Engineer: What is the target?

Analyst: An AAA domain-containing protein from Halobacteroidaceae, possibly just one domain of it.

Engineer: Here is its sequence: MDKIGIDILIVGICASGKSSVVKRLNELGFKARACAQEHSCVKSFWAKLDPDVLVALDCSYDTIKERRNVQWGEKRIKVQKERLKDALENCDLYLKTDHLTLEETVDKIIEYLTSEGLIEGGESSIKGVG

And the starting antibody Fv: VH: QVQLQESGPGLVAPSQSLSITCTVSGFSLTDYHVNWVRQPPGKGLEWLGMILFDGHTSYNSALKSRLSISKDNSKSQVFLKMNSLHTDDTARYYCAREDDRGFDYWGQGTTLTVSS VL: DIVLTQSPASLSASVGETVTITCRASGNVRRFLAWYQQKQGKSPQLLVYSASKLADGVPSRFSGSGSGTQYSLKINSLQPEDFGSYYCQHSYGKTDTFGGGTKLEIK

Predicted structure:
Amino acid sequence: MDKIGIDILIVGICASGKSSVVKRLNELGFKARACAQEHSCVKSFWAKLDPDVLVALDCSYDTIKERRNVQWGEKRIKVQKERLKDALENCDLYLKTDHLTLEETVDKIIEYLTSEGLIEGGESSIKGVG
Amino acid sequence: QVQLQESGPGLVAPSQSLSITCTVSGFSLTDYHVNWVRQPPGKGLEWLGMILFDGHTSYNSALKSRLSISKDNSKSQVFLKMNSLHTDDTARYYCAREDDRGFDYWGQGTTLTVSS
Amino acid sequence: DIVLTQSPASLSASVGETVTITCRASGNVRRFLAWYQQKQGKSPQLLVYSASKLADGVPSRFSGSGSGTQYSLKINSLQPEDFGSYYCQHSYGKTDTFGGGTKLEIK
């Protein structure tokens, strides 16, 4: 159920935390979804989804290696960043998650929505969040 | 080299249906969007609809009830169908490739005349 | 659907002049706005994309600007080959609509 009616689209490089952010935002009553823009050859694919708010999550290569415990080459990360270039240029909020917890990242998104007047501030101002 | 070419019936009577085929070469329909645009004689460009790289479609709201766009990726063909034709549908019909920059390659267009 | 309102609908100018064409969107298109040139009897050609980026081979006398709902195309020092019709077009969301066009004629 769309508590606030704001359609939030999360994009980001692999291991930037976008799936966890989407899950937590939905648990809080927001309408959030992820877009696999980092895997799309069409760099502007996100724009066809017509989001109200575009949030881009990023992190360094070193952070990706730590979070995923994988041996992804820098070439794969460069390809994903290139595919995200258009979303990064057009996002409403950009967050590097290298030194942010999930809750800190979600809090920054909520702070952005409040500061832009898209939701009301203060305790329990986010409708539908338990 | 990227090319698009439209082929259609040329002349159609009112109330009948239009089918136009856009044949593409030099790129894959799984990598790019294709858009349909028409231009009545002496008038401006009117966007009709699109089919995205992944097969999703959307249409000009004013024409949506009469339009259908589909594609065959293996034949490199995109299809435009329009029902219930009126004389106002007389126009040059284009298909165009859409990449991240916009409609970067256009066909030459094919003229449709709707006349009784 | 987002409506694009171009102005002026027609414009007369002399070679060497500078002209500006405007495009107003009925909703925010997030700089997903392109400009096309169409010469008589030809298919449209992309001039500007992402509001301000020049397509390959487009002379630097062309420039685009704007954000949100207000966009413009500026042509500095008009050349004979610049006369023709110009269209703005947005590509944000589920529709890719065009403005009504601006016919640029030699004075």
């Amino acid at each position: 159920m769309d508590k606030i009616g704001i359609d939030i689209l999360i994009v980001g490089i692999c291991a930037s935390g976008k799936s966890s952010v989407v899950k937590r935002l939905n648990e809080l009553g927001f309408k959030a979804r992820a877009c696999a823009q980092e895997h799309s050859c069409v760099k502007s694919f996100w724009a066809k989804l017509d989001p109200d708010v575009l949030v881009a999550l990023d992190c360094s290569y070193d952070t990706i290696k730590e979070r995923r415990n994988v041996q992804w080459g820098e070439k794969r990360i460069k390809v994903q960043k290139e595919r995200l270039k258009d979303a990064l240029e057009n996002c409403d909020l950009y967050l590097k998650t290298d030194h942010l917890t999930l809750e800190e990242t979600v809090d920054k998104i909520i702070e952005y929505l409040t500061s832009e007047g898209l939701i009301e501030g203060g305790e329990s101002s986010i409708k539908g969040v338990g | 080299q990227v090319q698009l070419q439209e082929s259609g019936p040329g002349l159609v009577a009112p109330s009948q249906s239009l089918s136009i085929t856009c044949t593409v070469s030099g790129f894959s329909l799984t990598d790019y969007h294709v858009n349909w645009v028409r231009q009545p004689p002496g008038k401006g460009l009117e966007w009709l609809g699109m089919i995205l790289f992944d097969g999703h479609t959307s249409y000009n709201s004013a024409l949506k009830s009469r339009l259908s766009i589909s594609k065959d990726n293996s034949k490199s063909q995109v299809f435009l169908k329009m029902n219930s034709l009126h004389t106002d549908d007389t126009a040059r019909y284009y298909c165009a490739r859409e990449d991240d920059r916009g409609f970067d390659y256009w066909g030459q267009g094919t003229t449709l005349t709707v006349s009784s | 659907d987002i409506v694009l309102t171009q102005s002026p609908a027609s414009l007369s100018a002399s070679v060497g002049e500078t002209v500006t064409i405007t495009c107003r969107a009925s909703g925010n298109v997030r700089r997903f706005l392109a400009w096309y040139q169409q010469k008589q009897g030809k298919s449209p050609q992309l001039l500007v994309y992402s509001a301000s980026k020049l397509a390959d081979g487009v002379p630097s006398r062309f420039s685009g600007s704007g954000s949100g709902t207000q966009y413009s195309l500026k042509i500095n020092s008009l050349q004979p080959e610049d006369f023709g019709s110009y269209y703005c077009q947005h590509s944000y969301g589920k529709t890719d609509t065009f403005g009504g066009g601006t016919k640029l004629e030699i004075k």

Where is the site?

Analyst: Mainly the loops and helix from V42 to P51, plus N90 and its surroundings. Target residues are unprefixed, H: and L: mark the antibody's heavy and light chains, and numbering is sequential along each. All structures and binding changes here are computed, not measured.

Engineer: The first step pairs L:S91D with L:Y92V in CDR-L3. The serine grazes K48, while the tyrosine lies against W46, A47 and D50 and hydrogen-bonds to P51's backbone. What is the effect?

Analyst: Predicted binding suffers badly, and no reliable pose emerges. Valine probably cannot cover the ring's surface, though the aspartate may share the blame.

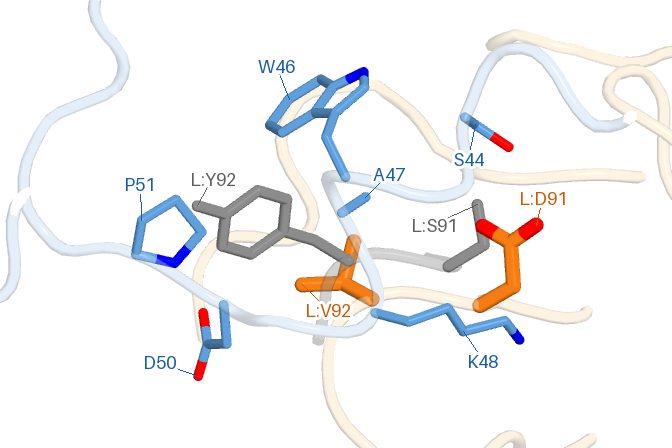
L:S91D and L:Y92V near W46, A47, K48 and D50, with old side chains gray, new ones orange and target residues blue. The close-ups each come from a single predicted structure, whose polar contacts are dashed; the discussion ignores those that don't recur across predictions.

Engineer: Now L:S91D comes with H:D99A, at a position without steady target contact. Stronger or weaker?

Analyst: Weaker in the prediction, again without a dependable pose. L:S91D is common to both setbacks, but never appears alone.

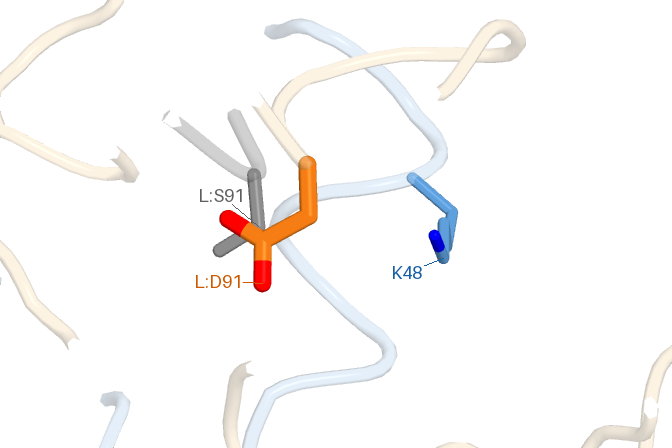
L:S91D beside K48.

Engineer: H:D100E lengthens a CDR-H3 residue that touches K43 and hydrogen-bonds to the backbone of K43 and S44. Better or worse?

Analyst: Neither, as modelled. Glutamate rests against both residues without those bonds, suggesting they are dispensable. The starting design remains the current lead.

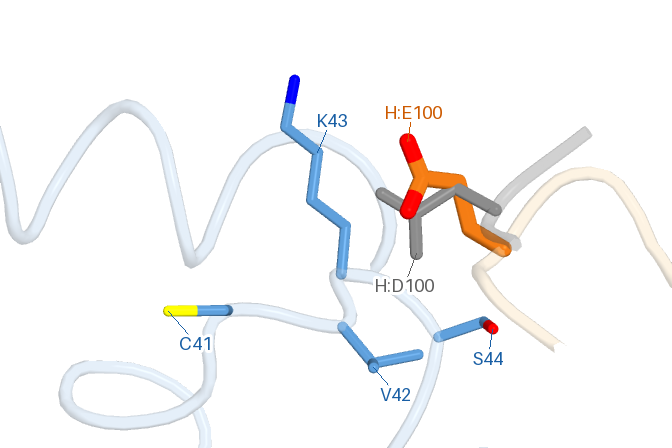
H:D100E near K43 and S44.

Engineer: Take H:D31S with L:F32L. The aspartate brushes V42, and the phenylalanine meets W46, A47 and N90. Does the interaction weaken?

Analyst: Yes, sharply, in a prediction that finds no convincing pose. Losing the flat ring is a plausible cause, but the mutations are not separated.

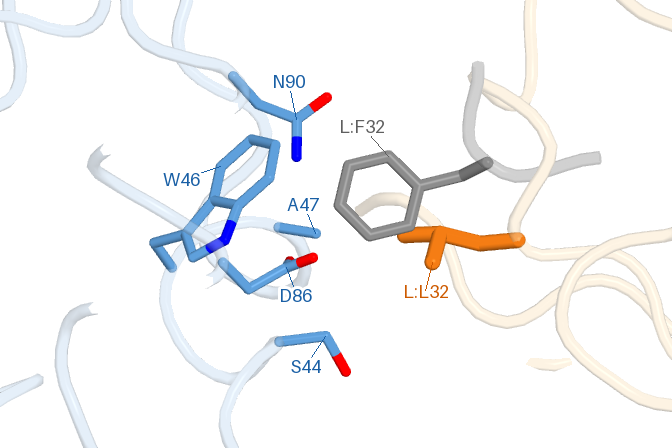
L:F32L near W46, A47 and N90.

Engineer: Does L:F32Y, at that same CDR-L1 position, tighten or loosen the complex?

Analyst: It tightens the modelled complex and becomes the current lead. The ring keeps W46 and A47, and the tyrosine hydrogen-bonds to D86 and N90. Its hydroxyl likely suits this polar edge, despite L:R30 losing a salt bridge to D92.

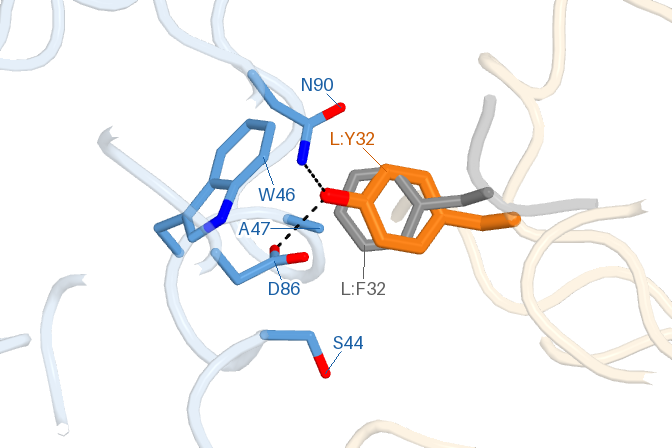
L:F32Y among W46, A47, D86 and N90.

Engineer: Next come H:L52E and L:R30W. The leucine lies against K48, and the arginine hydrogen-bonds to N90's backbone. More or less avid?

Analyst: Far less, the computation suggests, with no trustworthy pose. Charge may suit the leucine's packing site poorly, or tryptophan may fail to replace the arginine's bond.

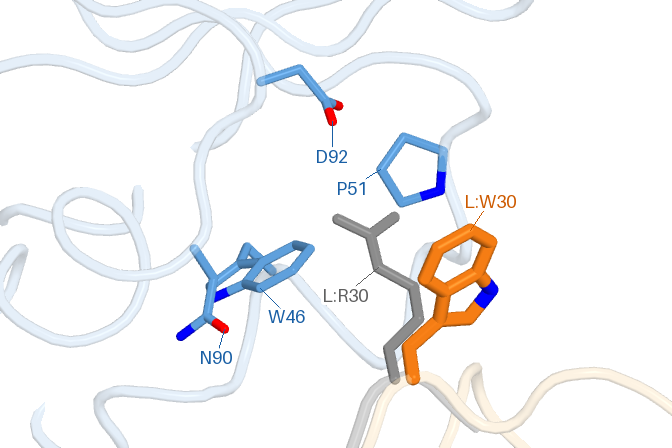
L:R30W, laid onto the earlier design's pose, near W46, P51, N90 and D92.

Engineer: What do H:D31E and H:D100Y do? The aspartates currently touch C41 and K43, respectively.

Analyst: Predicted binding suffers. Yet glutamate gains a salt bridge to R83 and a backbone hydrogen bond to C41, while tyrosine still touches K43. These contacts do not explain the decline.

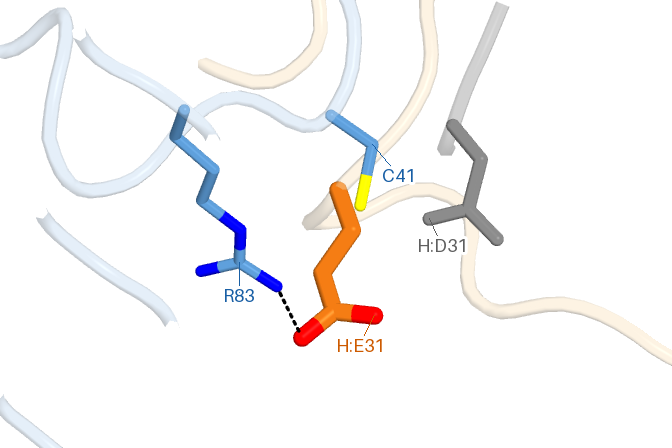
H:D31E near C41 and R83.

Engineer: L:G93 shares a backbone hydrogen bond with A47, and L:D96 forms a salt bridge with K48. Is the variant with L:G93W and L:D96E stronger or weaker?

Analyst: Much weaker, by prediction, and it cannot be placed with confidence. Tryptophan may strain the loop, or the longer acid may fit K48 poorly.

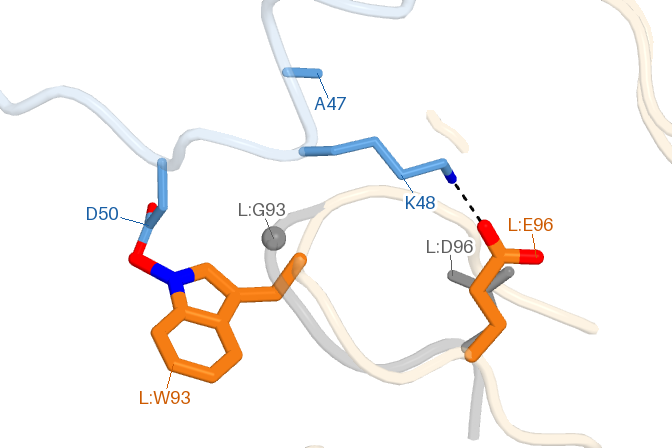
L:G93W and L:D96E near A47, K48 and D50.

Engineer: H:H33Y replaces a CDR-H1 histidine that rests on V42. Is binding better or worse?

Analyst: Computed binding is far worse, although tyrosine reaches V42, F45 and K48. The contacts leave this unexplained; perhaps its hydroxyl is buried without a partner.

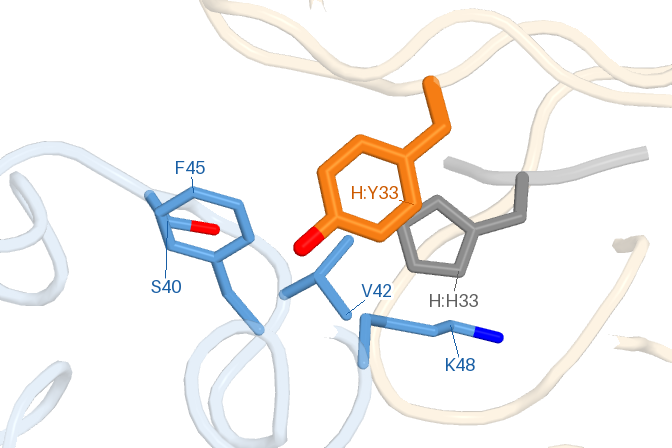
H:H33Y near V42, F45 and K48.

Engineer: Now H:H33F replaces that histidine, alongside L:K94N, whose lysine only skims K48. Does that weaken the interaction?

Analyst: No, it is predicted to tighten, and both mutations join the current lead. Phenylalanine meets V42, F45 and K48, and L:N94 makes a backbone hydrogen bond with K48. A ring without a hydroxyl may suit this greasy patch, but removing a positive charge near K48 could also help.

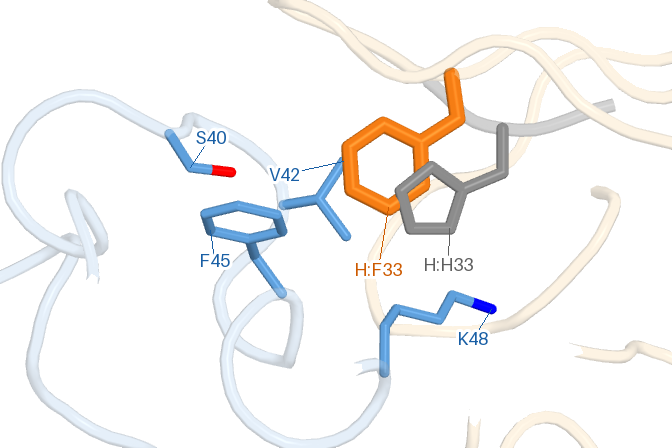
H:H33F near V42, F45 and K48.

Engineer: H:D100E returns on this background, where the aspartate touches K43. Tighter or looser?

Analyst: Neither; the modelled complex holds about as well. Glutamate keeps the K43 contact, so either acid seems to serve. The aspartate stays.

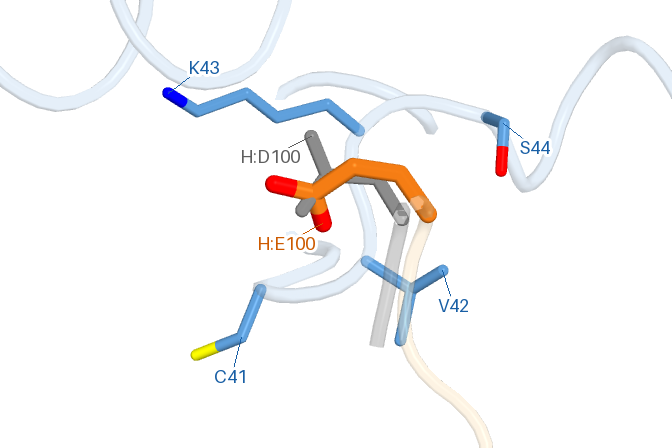
H:D100E beside K43.

Engineer: L:Y92I replaces the ring that contacts W46, A47 and D50, and now hydrogen-bonds to D50. More or less avid?

Analyst: Less, according to the prediction. Isoleucine hardly reaches A47 or D50. This single mutation suggests that hydrophobicity alone cannot replace tyrosine's reach and hydroxyl.

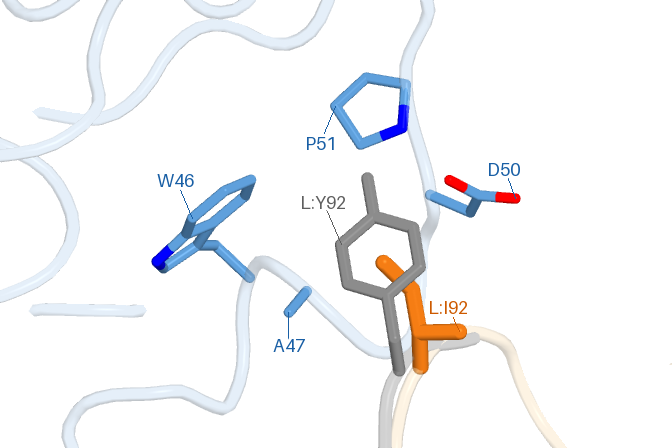
L:Y92I near W46, A47 and D50.

Engineer: What is the effect of H:D31L with L:S91T? The aspartate sits against C41, and the serine grazes K48.

Analyst: Predicted binding improves, and the pair is carried forward. H:L31 packs against C41 with a backbone hydrogen bond, and L:T91 bonds to K48 through its backbone. Leucine may suit the nonpolar cysteine and threonine may steady its loop, but neither can take sole credit.

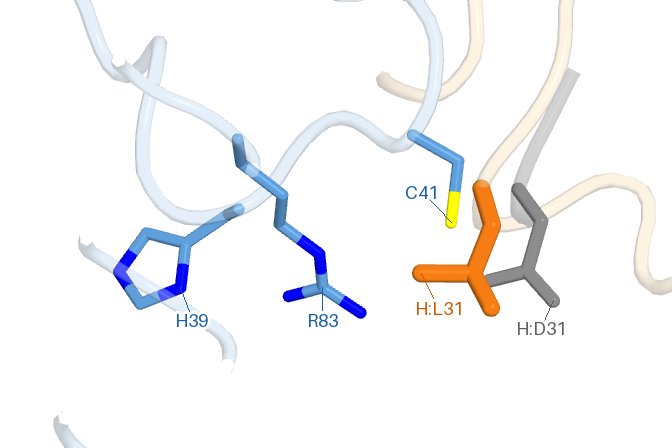
H:D31L near H39, C41 and R83.

Engineer: L:G93K adds a side chain to the glycine bonded to A47. Stronger or weaker than the current lead?

Analyst: Weaker, as computed. Lysine keeps the backbone bond and forms a salt bridge with D50, but L:Y92 loses its hold on D50. The new bridge may displace something more useful; with the tryptophan variant, this also hints that the loop prefers glycine.

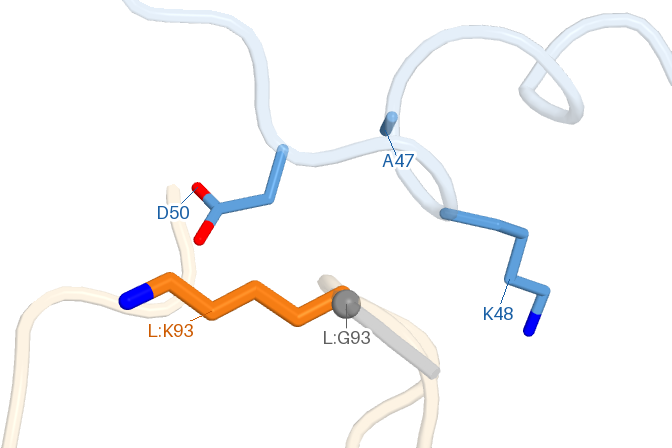
L:G93K near A47, K48 and D50.

Engineer: Consider L:Y32I with L:Y92G. Both tyrosines touch A47; the first also meets S44 and bonds to D86, and the second bonds to D50. Better or worse?

Analyst: Far worse in the model, with no credible pose. Removing both rings and their hydroxyls probably strips away much of the light chain's grip.

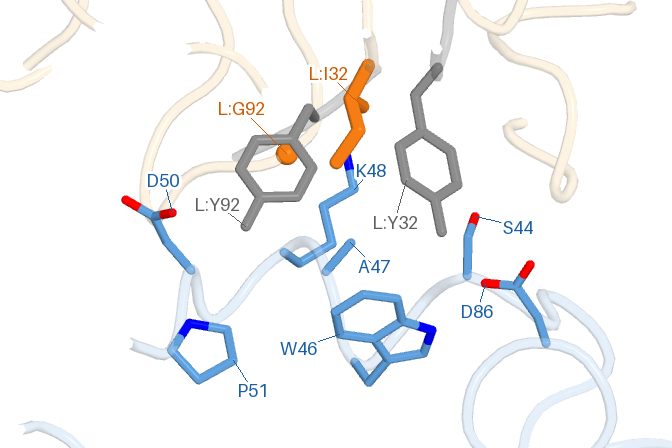
L:Y32I and L:Y92G near A47, D50 and D86.

Engineer: H:Y32S and H:E98Y replace a ring against C41 and a salt bridge to K48. Does the interaction weaken?

Analyst: Yes, the predicted loss is large. H:S32 scarcely reaches V42, while H:Y98 touches V42 and K48 and hydrogen-bonds to S44. That apparently cannot offset the lost charge pairing and C41 packing, whichever matters more.

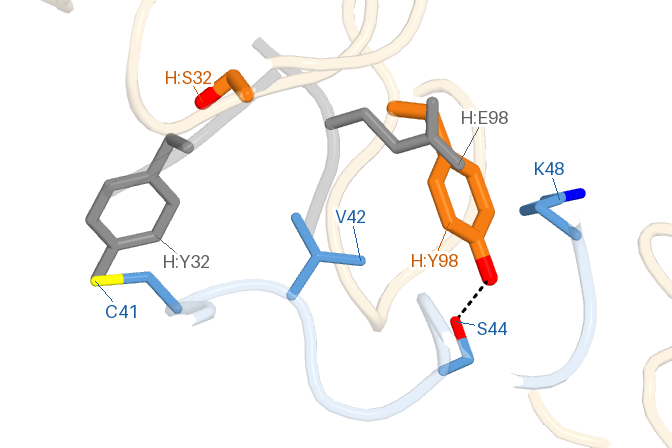
H:Y32S and H:E98Y near C41, V42, S44 and K48.

Engineer: Which design is best overall?

Analyst: The one carrying H:D31L, H:H33F, L:F32Y, L:S91T and L:K94N, with a confidently modelled interface and far better predicted binding than the start: VH: QVQLQESGPGLVAPSQSLSITCTVSGFSLTLYFVNWVRQPPGKGLEWLGMILFDGHTSYNSALKSRLSISKDNSKSQVFLKMNSLHTDDTARYYCAREDDRGFDYWGQGTTLTVSS VL: DIVLTQSPASLSASVGETVTITCRASGNVRRYLAWYQQKQGKSPQLLVYSASKLADGVPSRFSGSGSGTQYSLKINSLQPEDFGSYYCQHTYGNTDTFGGGTKLEIK

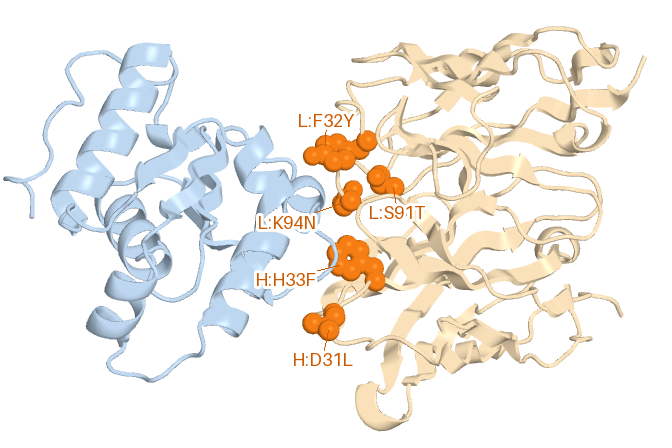
The final complex, target pale blue and binder pale orange, with side chains that differ from the start as orange spheres.

Engineer: So what does this target want?

Analyst: The predictions favor acids at H:E98 and H:D96's light-chain counterpart position, L:D96, both paired with K48, and tyrosines at L:32 and L:92, touching A47 and bonding to D86 and D50. They favor nonpolar packing from H:L31 on C41 and from H:F33, H:L52 and H:F53 around F45, with threonine at L:91, asparagine at L:94 and glycine at L:93, though several of these changed only in pairs. H:100 accepts either acid. They disfavor tyrosine at H:33, smaller replacements for the light-chain rings and long side chains at L:93. An added salt bridge does not guarantee a predicted gain.